The target is an EfeO-type cupredoxin-like domain-containing protein from the Bacteroidota/Chlorobiota group.

Target sequence: MTPEDGAGHGVTMQDGVQVVEITAGASGYEPGQITLQAGVPARLIFTRTTPSACLEQVMIPDFGIEATDLPMNEPVVIEFTPTEAGTFSFICGMNMQHGTLVVQS

Starting nanobody, numbered sequentially along the chain: QVQLQESGGGLVQPGGSLRLSCAASGFTSSIKVVGWFRQAPGKEREFVAASLWNYPFTNYADSVKGRFTISTDNAKNTVYLQMNSLNSGDTAVYYCAASTRLRGSIQREENYDYWGQGTQVTVSS

Predicted structure:
């Protein structure tokens, strides 16, 4: 099994999909950095636990994920396939909180 | 297309238990999230529980936490809802739901594309 050994903190491979659970809390995103494999479908599960206005939405602009609402304490699923290796960001709606998205080839 | 059919509803005494089943058929390999919702007489349909398909992530409405357990048997394409410590507030029609393109909150019924016909659960005094 390679997903947890080679894919970074918190990533689990399930049926060819790289699944990551992310909390948007008082200290920002946890985990603050995730590592994905290029060309493999990704499923991010965001749960907001803070009333912070910035964290009411999340975006992943480099992969075309527009602002997506994160209602308080309701898990929100975002899916995409990272097509290009590199270092990218997932960001809150006001672009004041950032998480790091590393995509490996 | 995905088809869902619930079973296992019935009449139960307060404090009792029931297990609901939901059989999925059709293009079941495309299912991403499954869930249970319920509608009591005169009320809006409300979220009960959800599970990702083939991934151990579950989520529950506050009113059922610790009493209800959602589970899946993916080899049988079946979703279960184990309901323990039932009370009169649990009386409702229970619906199984699935999404093949879920984006957004797993608690919101508008994010589920396929629905069963419902099964009645009645908790009588």
């Amino acid at each position: 099994m390679t997903p947890e050994d080679g894919a970074g903190h918190g990533v689990t491979m399930q049926d060819g999909v790289q699944v990551v659970e992310i909390t948007a809390g008082a200290s920002g995103y946890e985990p603050g950095q995730i590592t994905l494999q290029a060309g493999v479908p990704a499923r991010l599960i965001f749960t907001r636990t803070t009333p912070s206005a910035c964290l009411e939405q999340v975006m992943i602009p480099d992969f075309g994920i527009e602002a997506t609402d994160l209602p308080m304490n309701e898990p929100v699923v975002i899916e995409f396939t990272p097509t290009e290796a590199g270092t990218f960001s997932f960001i809150c709606g006001m672009n004041m909180q950032h998480g790091t998205l590393v995509v490996q080839s | 297309q995905v088809q869902l059919q619930e079973s296992g509803g019935g009449l139960v005494q307060p404090g009792g238990s029931l297990r609901l089943s939901c059989a999925a058929s059709g293009f079941t390999s495309s299912i991403k999230v499954v869930g249970w919702f319920r509608q009591a007489p005169g009320k809006e349909r409300e979220f009960v529980a959800a599970s990702l398909w083939n991934y151990p992530f579950t989520n529950y409405a506050d009113s059922v936490k610790g009493r209800f357990t959602i589970s899946t048997d993916n080899a049988k394409n079946t979703v279960y809802l184990q309901m323990n410590s039932l009370n009169s507030g649990d009386t409702a029609v229970y619906y199984c739901a699935a999404s093949t393109r879920l984006r957004g909150s797993i608690q919101r019924e508008e994010n589920y594309d396929y629905w069963g016909q419902g099964t009645q659960v009645t908790v009588s005094s």

All structures here are predicted, and every binding outcome is computed from them rather than measured.

## Mutant 1

What does Phe57Asn + Asn59His + Arg103Lys do to the starting binder?

It is predicted to weaken binding greatly. In the binder's CDR2, Phe57 originally lies against target Glu21, Ile45 and Pro75, with Asn59 also touching that proline. Losing the ring may be costly, but the mutant cannot be placed reliably, so its contacts are unknown.

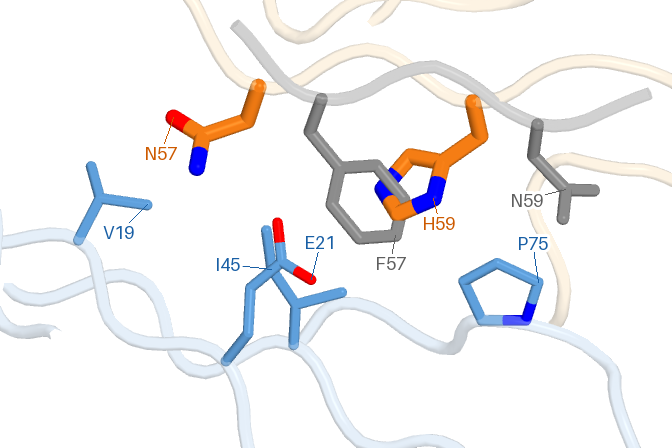
Phe57Asn + Asn59His near target Glu21, Ile45 and Pro75, with old side chains gray, new ones orange and target residues blue. Dashes in these pictures mark polar contacts in a single prediction; the text counts only contacts that most of the models share.

## Mutant 2

How does Trp53Glu + Pro56Thr fare?

It comes out behind in the prediction. Both positions start with little contact. Glu53 gains a salt bridge to target Arg43, while Thr56 hydrogen-bonds to that arginine and meets target Gln14. However, binder Lys32 loses its salt bridge to target Glu79, and binder Leu52 leaves target Ile45, which may outweigh the gains.

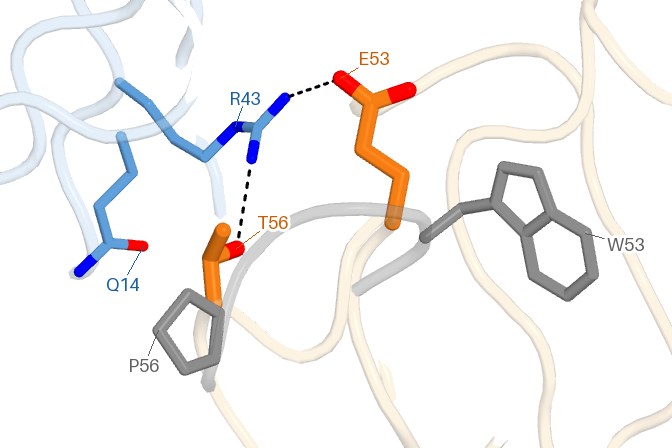
Trp53Glu + Pro56Thr near target Gln14 and Arg43, with the old binder laid onto the new pose.

## Mutant 3

What happens with Asn54Val + Tyr55Asp + Phe57Tyr?

Predicted binding weakens sharply, and no dependable pose emerges. The original Asn54 hydrogen-bonds to target Asp15, while Tyr55 spans target Thr12, Gln14, Val19, Glu21 and Ile45 and hydrogen-bonds to the glutamate. A short, negative aspartate would probably cover less surface and repel that acid.

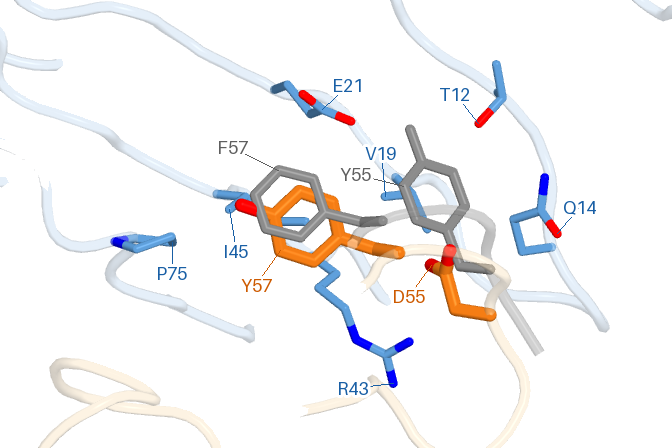
Tyr55Asp + Phe57Tyr beside target Val19, Glu21, Ile45 and Pro75.

## Mutant 4

Does Leu52Ile + Tyr55Gln help or hurt?

It comes out far behind in the prediction. Ile52 preserves the contact with target Ile45. Gln55 still touches target Gln14 and hydrogen-bonds to target Arg43, but gives up the rest of the tyrosine's patch. That loss is the likelier cause, though neither substitution is tested alone.

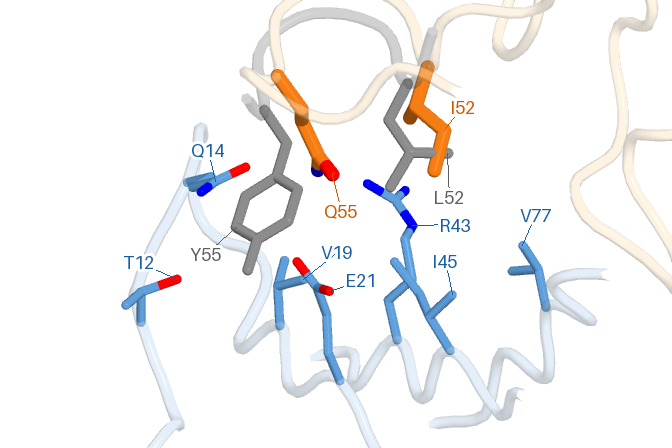
Leu52Ile + Tyr55Gln with target Gln14, Glu21, Arg43 and Ile45.

## Mutant 5

What comes of Leu102Tyr + Ile106Phe in CDR3?

The pair is predicted to weaken binding considerably. Leu102 only grazes target Val77, whereas Ile106 rests against target Pro75 and shares a backbone hydrogen bond with it. A bulkier ring might disturb that pairing, but the new pose is too uncertain to tell.

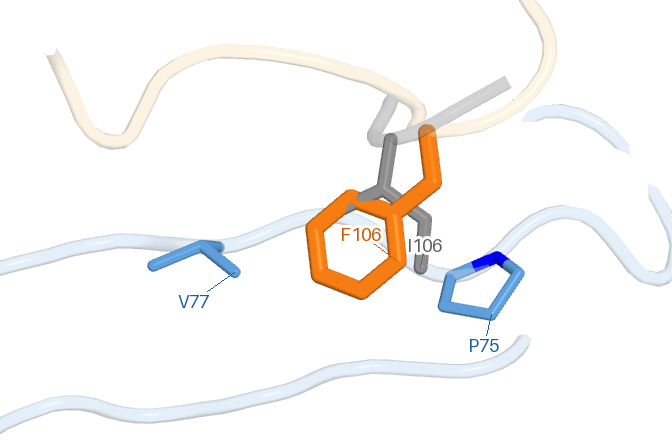
Ile106Phe beside target Pro75 and Val77.

## Mutant 6

How does the binder respond to Asn54Leu + Asn59Thr + Ser105Asp?

It falls far behind in the prediction, without a reliable placement. Leucine cannot reproduce Asn54's side-chain hydrogen bond to target Asp15. Ser105 originally hydrogen-bonds to target Glu74, so aspartate there plausibly turns an attraction into repulsion.

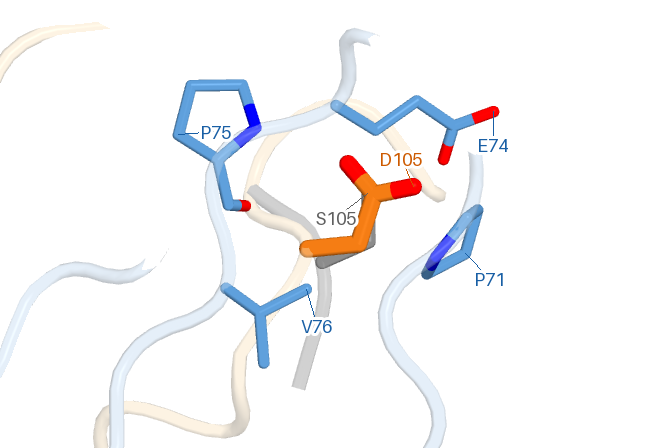
Ser105Asp near target Pro71 and Glu74, with the mutant laid onto the earlier design's pose.

## Mutant 7

What is the effect of Tyr55Asn + Asn59Phe?

Binding is predicted to weaken greatly, and the pose is unresolved. Asparagine is probably too small to cover the target surface beneath Tyr55, while phenylalanine adds bulk where Asn59 meets target Pro75.

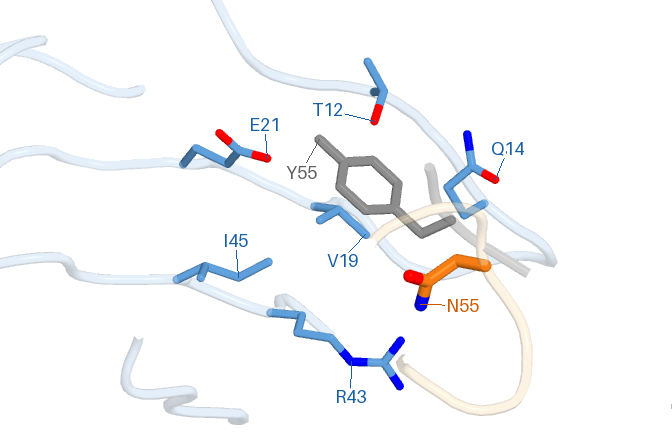
Tyr55Asn near target Thr12, Gln14, Val19 and Glu21.

## Mutant 8

Where does Pro56Asp + Phe57Ile land?

It lands far behind in the prediction, with no trustworthy pose. Pro56 scarcely reaches target Gln14, but its rigidity may shape CDR2. Branched isoleucine may also fit poorly where the flat Phe57 ring meets target Glu21, Ile45 and Pro75.

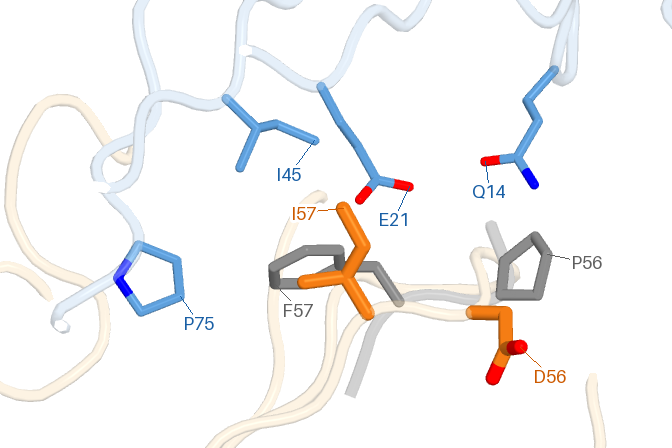
Pro56Asp + Phe57Ile with target Gln14, Glu21, Ile45 and Pro75.

## Mutant 9

What about Asn59Gly + Arg103Lys?

This is predicted to weaken binding sharply. Glycine removes the side chain beside target Pro75, while lysine keeps the charge of Arg103, which only brushes target Val77. With the new placement uncertain, the contacts do not explain so large a drop.

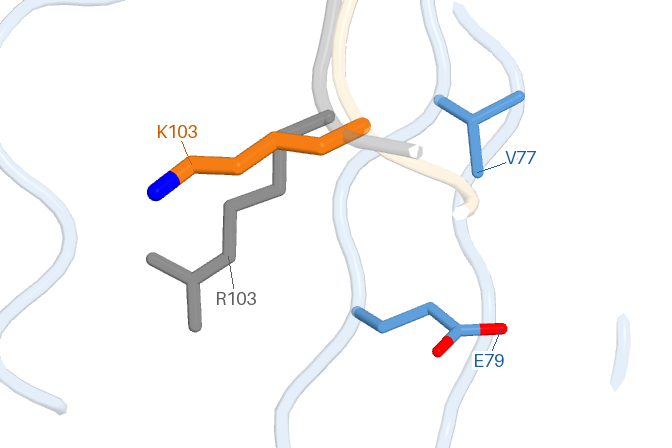
Arg103Lys near target Val77 and Glu79.

## Mutant 10

How does Lys32Asn + Gly104His compare?

It comes out behind in the prediction. His104 keeps glycine's backbone hydrogen bond to target Val77, and binder Leu102 gains one to target Glu79. Neutral Asn32, however, loses the CDR1 salt bridge to that glutamate, the likeliest cost.

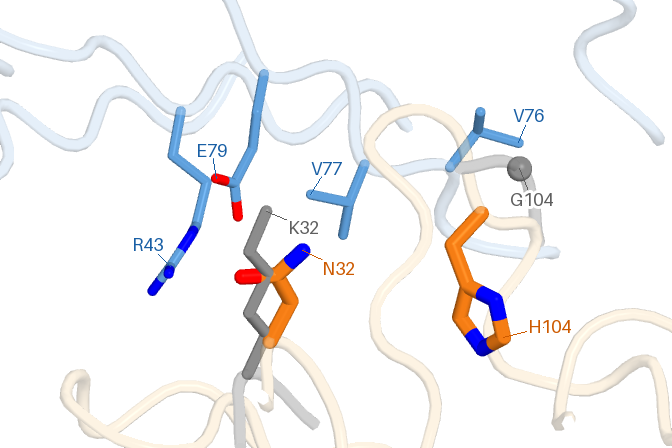
Lys32Asn + Gly104His with target Arg43, Val77 and Glu79.

## Mutant 11

What follows from Tyr55Val + Phe57Leu + Leu102Trp?

Predicted binding weakens greatly, leaving the starting sequence as the best design so far. No reliable pose is found. Both replaced CDR2 rings originally contact target Glu21 and Ile45, so hydrophobicity alone may not suffice there, although the bulky tryptophan could also be responsible.

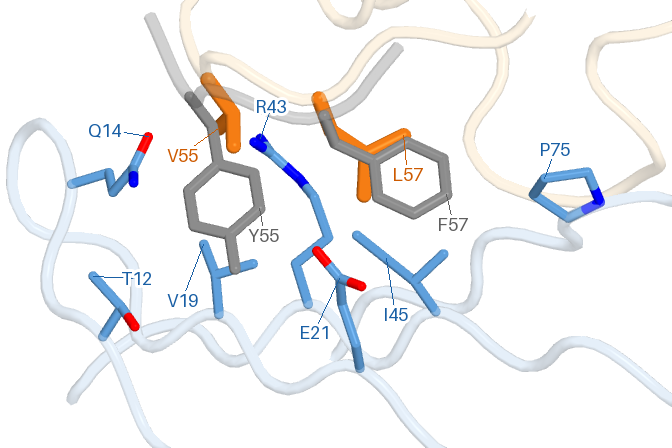
Tyr55Val + Phe57Leu near target Val19, Glu21, Ile45 and Pro75.

## Mutant 12

Does Leu102Phe + Asp113Lys help or hurt?

It is predicted to strengthen binding, and both substitutions carry forward. Phe102 settles against target Val77, which leucine hardly reached, while binder Lys32 loses some contact with target Glu79. Better hydrophobic contact is a plausible reason. Binder position 113 has no lasting target contact before or after, but its charge reversal could contribute indirectly.

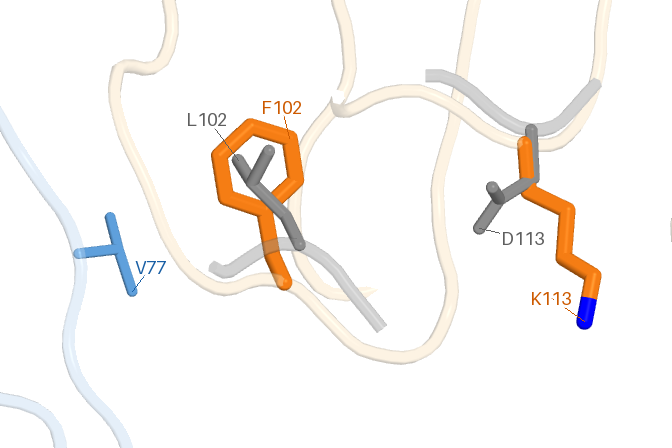
Leu102Phe + Asp113Lys, shown with target Val77.

## Mutant 13

What happens when Gly104Ser + Ile106Val is added?

The mutant comes out far behind the best design so far in the prediction. Ser104 and Val106 keep their backbone hydrogen bonds to target Val77 and Pro75, respectively, and binder Arg103 gains contact with target Ile78. These contacts leave the decline unexplained.

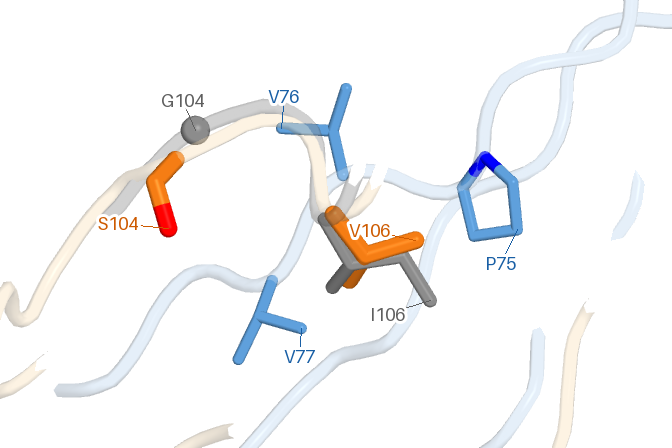
Gly104Ser + Ile106Val along target Pro75, Val76 and Val77.

## Mutant 14

How does Phe57Tyr + Gln107Arg fare?

It is predicted to weaken binding greatly, for no reason evident in the contacts. Tyr57 still touches target Glu21, Ile45 and Pro75. Arg107 lies against target Glu74 as glutamine did, forming no salt bridge despite its positive charge.

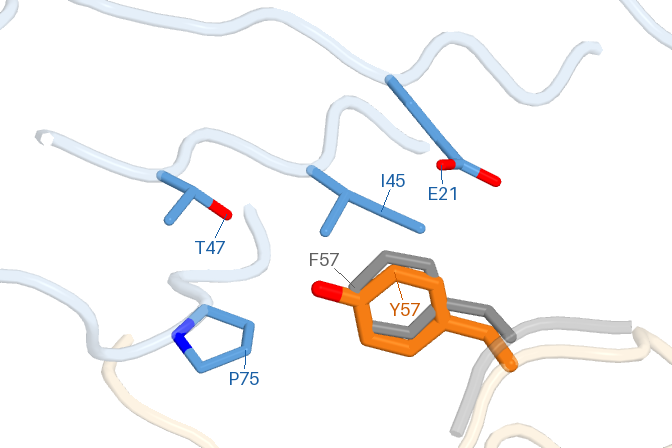
Phe57Tyr among target Glu21, Ile45, Thr47 and Pro75.

## Mutant 15

What comes of Tyr55His + Arg103Gly + Gly104His?

The trio comes out ahead in the prediction and is kept. His55 stays against target Gln14 and Val19, hydrogen-bonding to target Thr12 instead of Glu21. Binder Leu52 and Asn54 lose their contacts with target Ile45 and Asp15.

In CDR3, Gly103 gives up the hydrogen bonds that arginine had by now formed with target Thr68 and the Glu66 backbone. It takes over the backbone bond to target Val77 from position 104, where histidine makes only glancing contact. Binder Phe102 also reaches target Arg43 and Glu79. This rearranged loop may supply the gain, but no substitution can be credited alone.

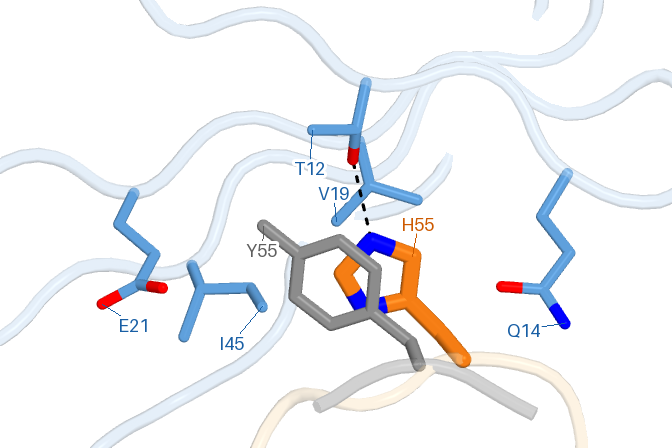
Tyr55His beside target Thr12, Gln14, Val19 and Glu21.

## Mutant 16

Where does Gly103Tyr + Gln107Thr land?

It falls far behind in the prediction. Tyr103 keeps the backbone bond and adds contacts with target Ile65, Thr68, Ile78 and Glu79. Thr107, though, loses glutamine's hydrogen bond to the target Asn73 backbone and most of its contact with target Glu74 and Pro75. That loss, or the loss of glycine's flexibility, may outweigh the added surface.

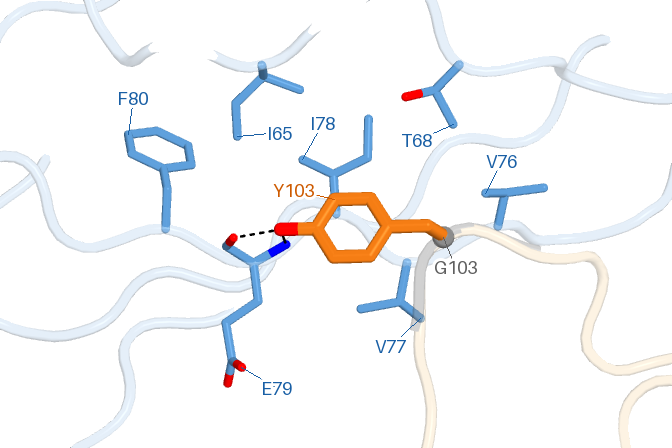
Gly103Tyr near target Ile65, Thr68, Ile78 and Glu79.

## Mutant 17

What is the effect of His55Tyr + Gln107Asn?

It is predicted to strengthen binding, giving a new best design so far. Tyr55 again covers the target patch from Thr12 to Ile45 and hydrogen-bonds to target Glu21, while binder Leu52 meets target Ile45 and Val77. Asn107 retains only the contact with target Glu74, so the restored CDR2 contacts seem the likelier source of the gain.

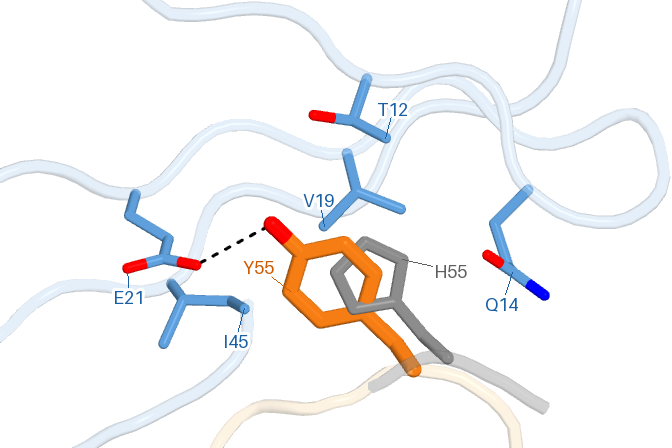
His55Tyr with target Thr12, Gln14, Val19, Glu21 and Ile45.

## Mutant 18

How does Phe57Tyr + Arg108Tyr compare?

It comes out far behind in the prediction. Tyr57 keeps the ring's contacts and adds a hydrogen bond to target Thr47. Tyr108 loses arginine's salt bridge to target Glu74 and its contact with target Pro71. That probably matters, although every mutant carrying Phe57Tyr has also fallen behind.

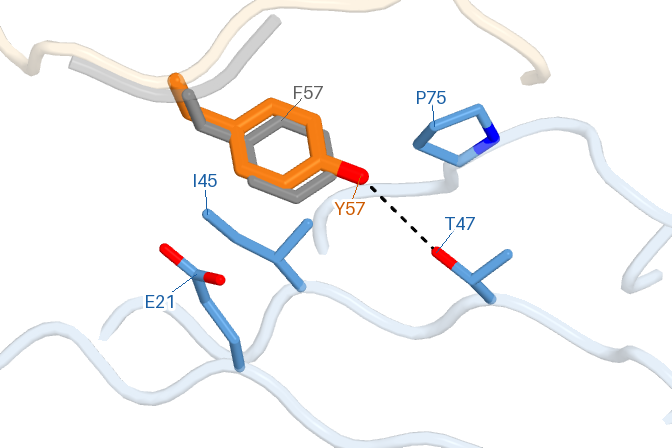
Phe57Tyr beside target Glu21, Ile45, Thr47 and Pro75.

## Mutant 19

What does Tyr55Arg + Asn59Met do?

It is predicted to weaken binding sharply and leaves the pose uncertain. Arginine could complement target Glu21 in charge, but may fit target Val19 and Ile45 less well than a ring. Methionine cannot donate Asn59's hydrogen bond to the target Asn73 backbone.

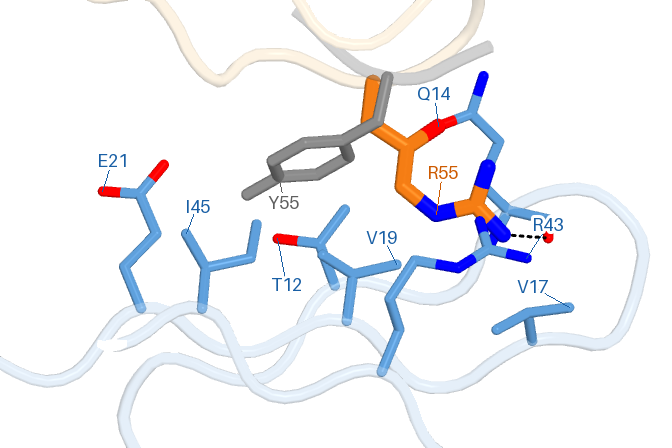
Tyr55Arg near target Val19, Glu21, Arg43 and Ile45.

## The overall best design

Mutant 17 is the best overall and comes out far ahead of the start in the prediction. It carries Leu102Phe + Arg103Gly + Gly104His + Gln107Asn + Asp113Lys, with position 55 back to tyrosine.

Final sequence: QVQLQESGGGLVQPGGSLRLSCAASGFTSSIKVVGWFRQAPGKEREFVAASLWNYPFTNYADSVKGRFTISTDNAKNTVYLQMNSLNSGDTAVYYCAASTRFGHSINREENYKYWGQGTQVTVSS

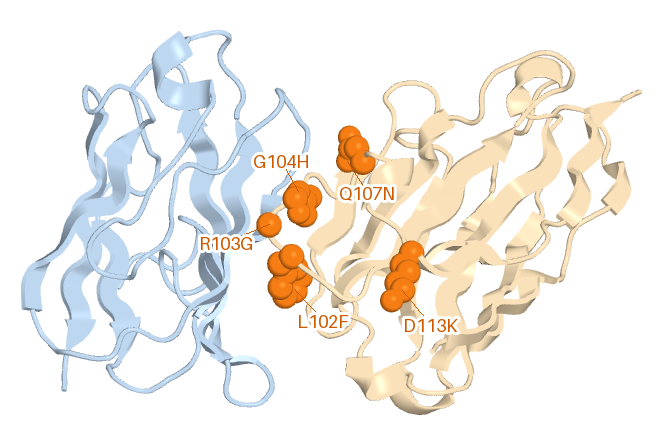
The final complex, with the target pale blue, the binder pale orange and side chains that differ from the start as orange spheres.

## What does this target want from a binder?

Because substitutions always come in groups, each preference is an inference. In CDR2, the predictions favor aromatic rings lying across the target's strands. Binder Tyr55 covers the patch around target Val19 and hydrogen-bonds to Glu21 there, while binder Phe57 bridges target Ile45 and Pro75. Hydrophobic Leu52 and small, polar Asn59 flank them on the binder.

In CDR3, the predictions favor backbone pairing, from binder Gly103 to target Val77 and from binder Ile106 to target Pro75, with the binder's Phe102 ring alongside. The target's acids are met by positive or polar binder side chains: Lys32 for Glu79, and Arg108 and Ser105 for Glu74.

The predictions disfavor mutants that put a nonaromatic residue at binder position 55, replace Phe57, Asn59 or Ile106, break either salt bridge, or bring aspartate near the target's glutamates. Extra contacts and conservative substitutions are no guarantee of stronger predicted binding.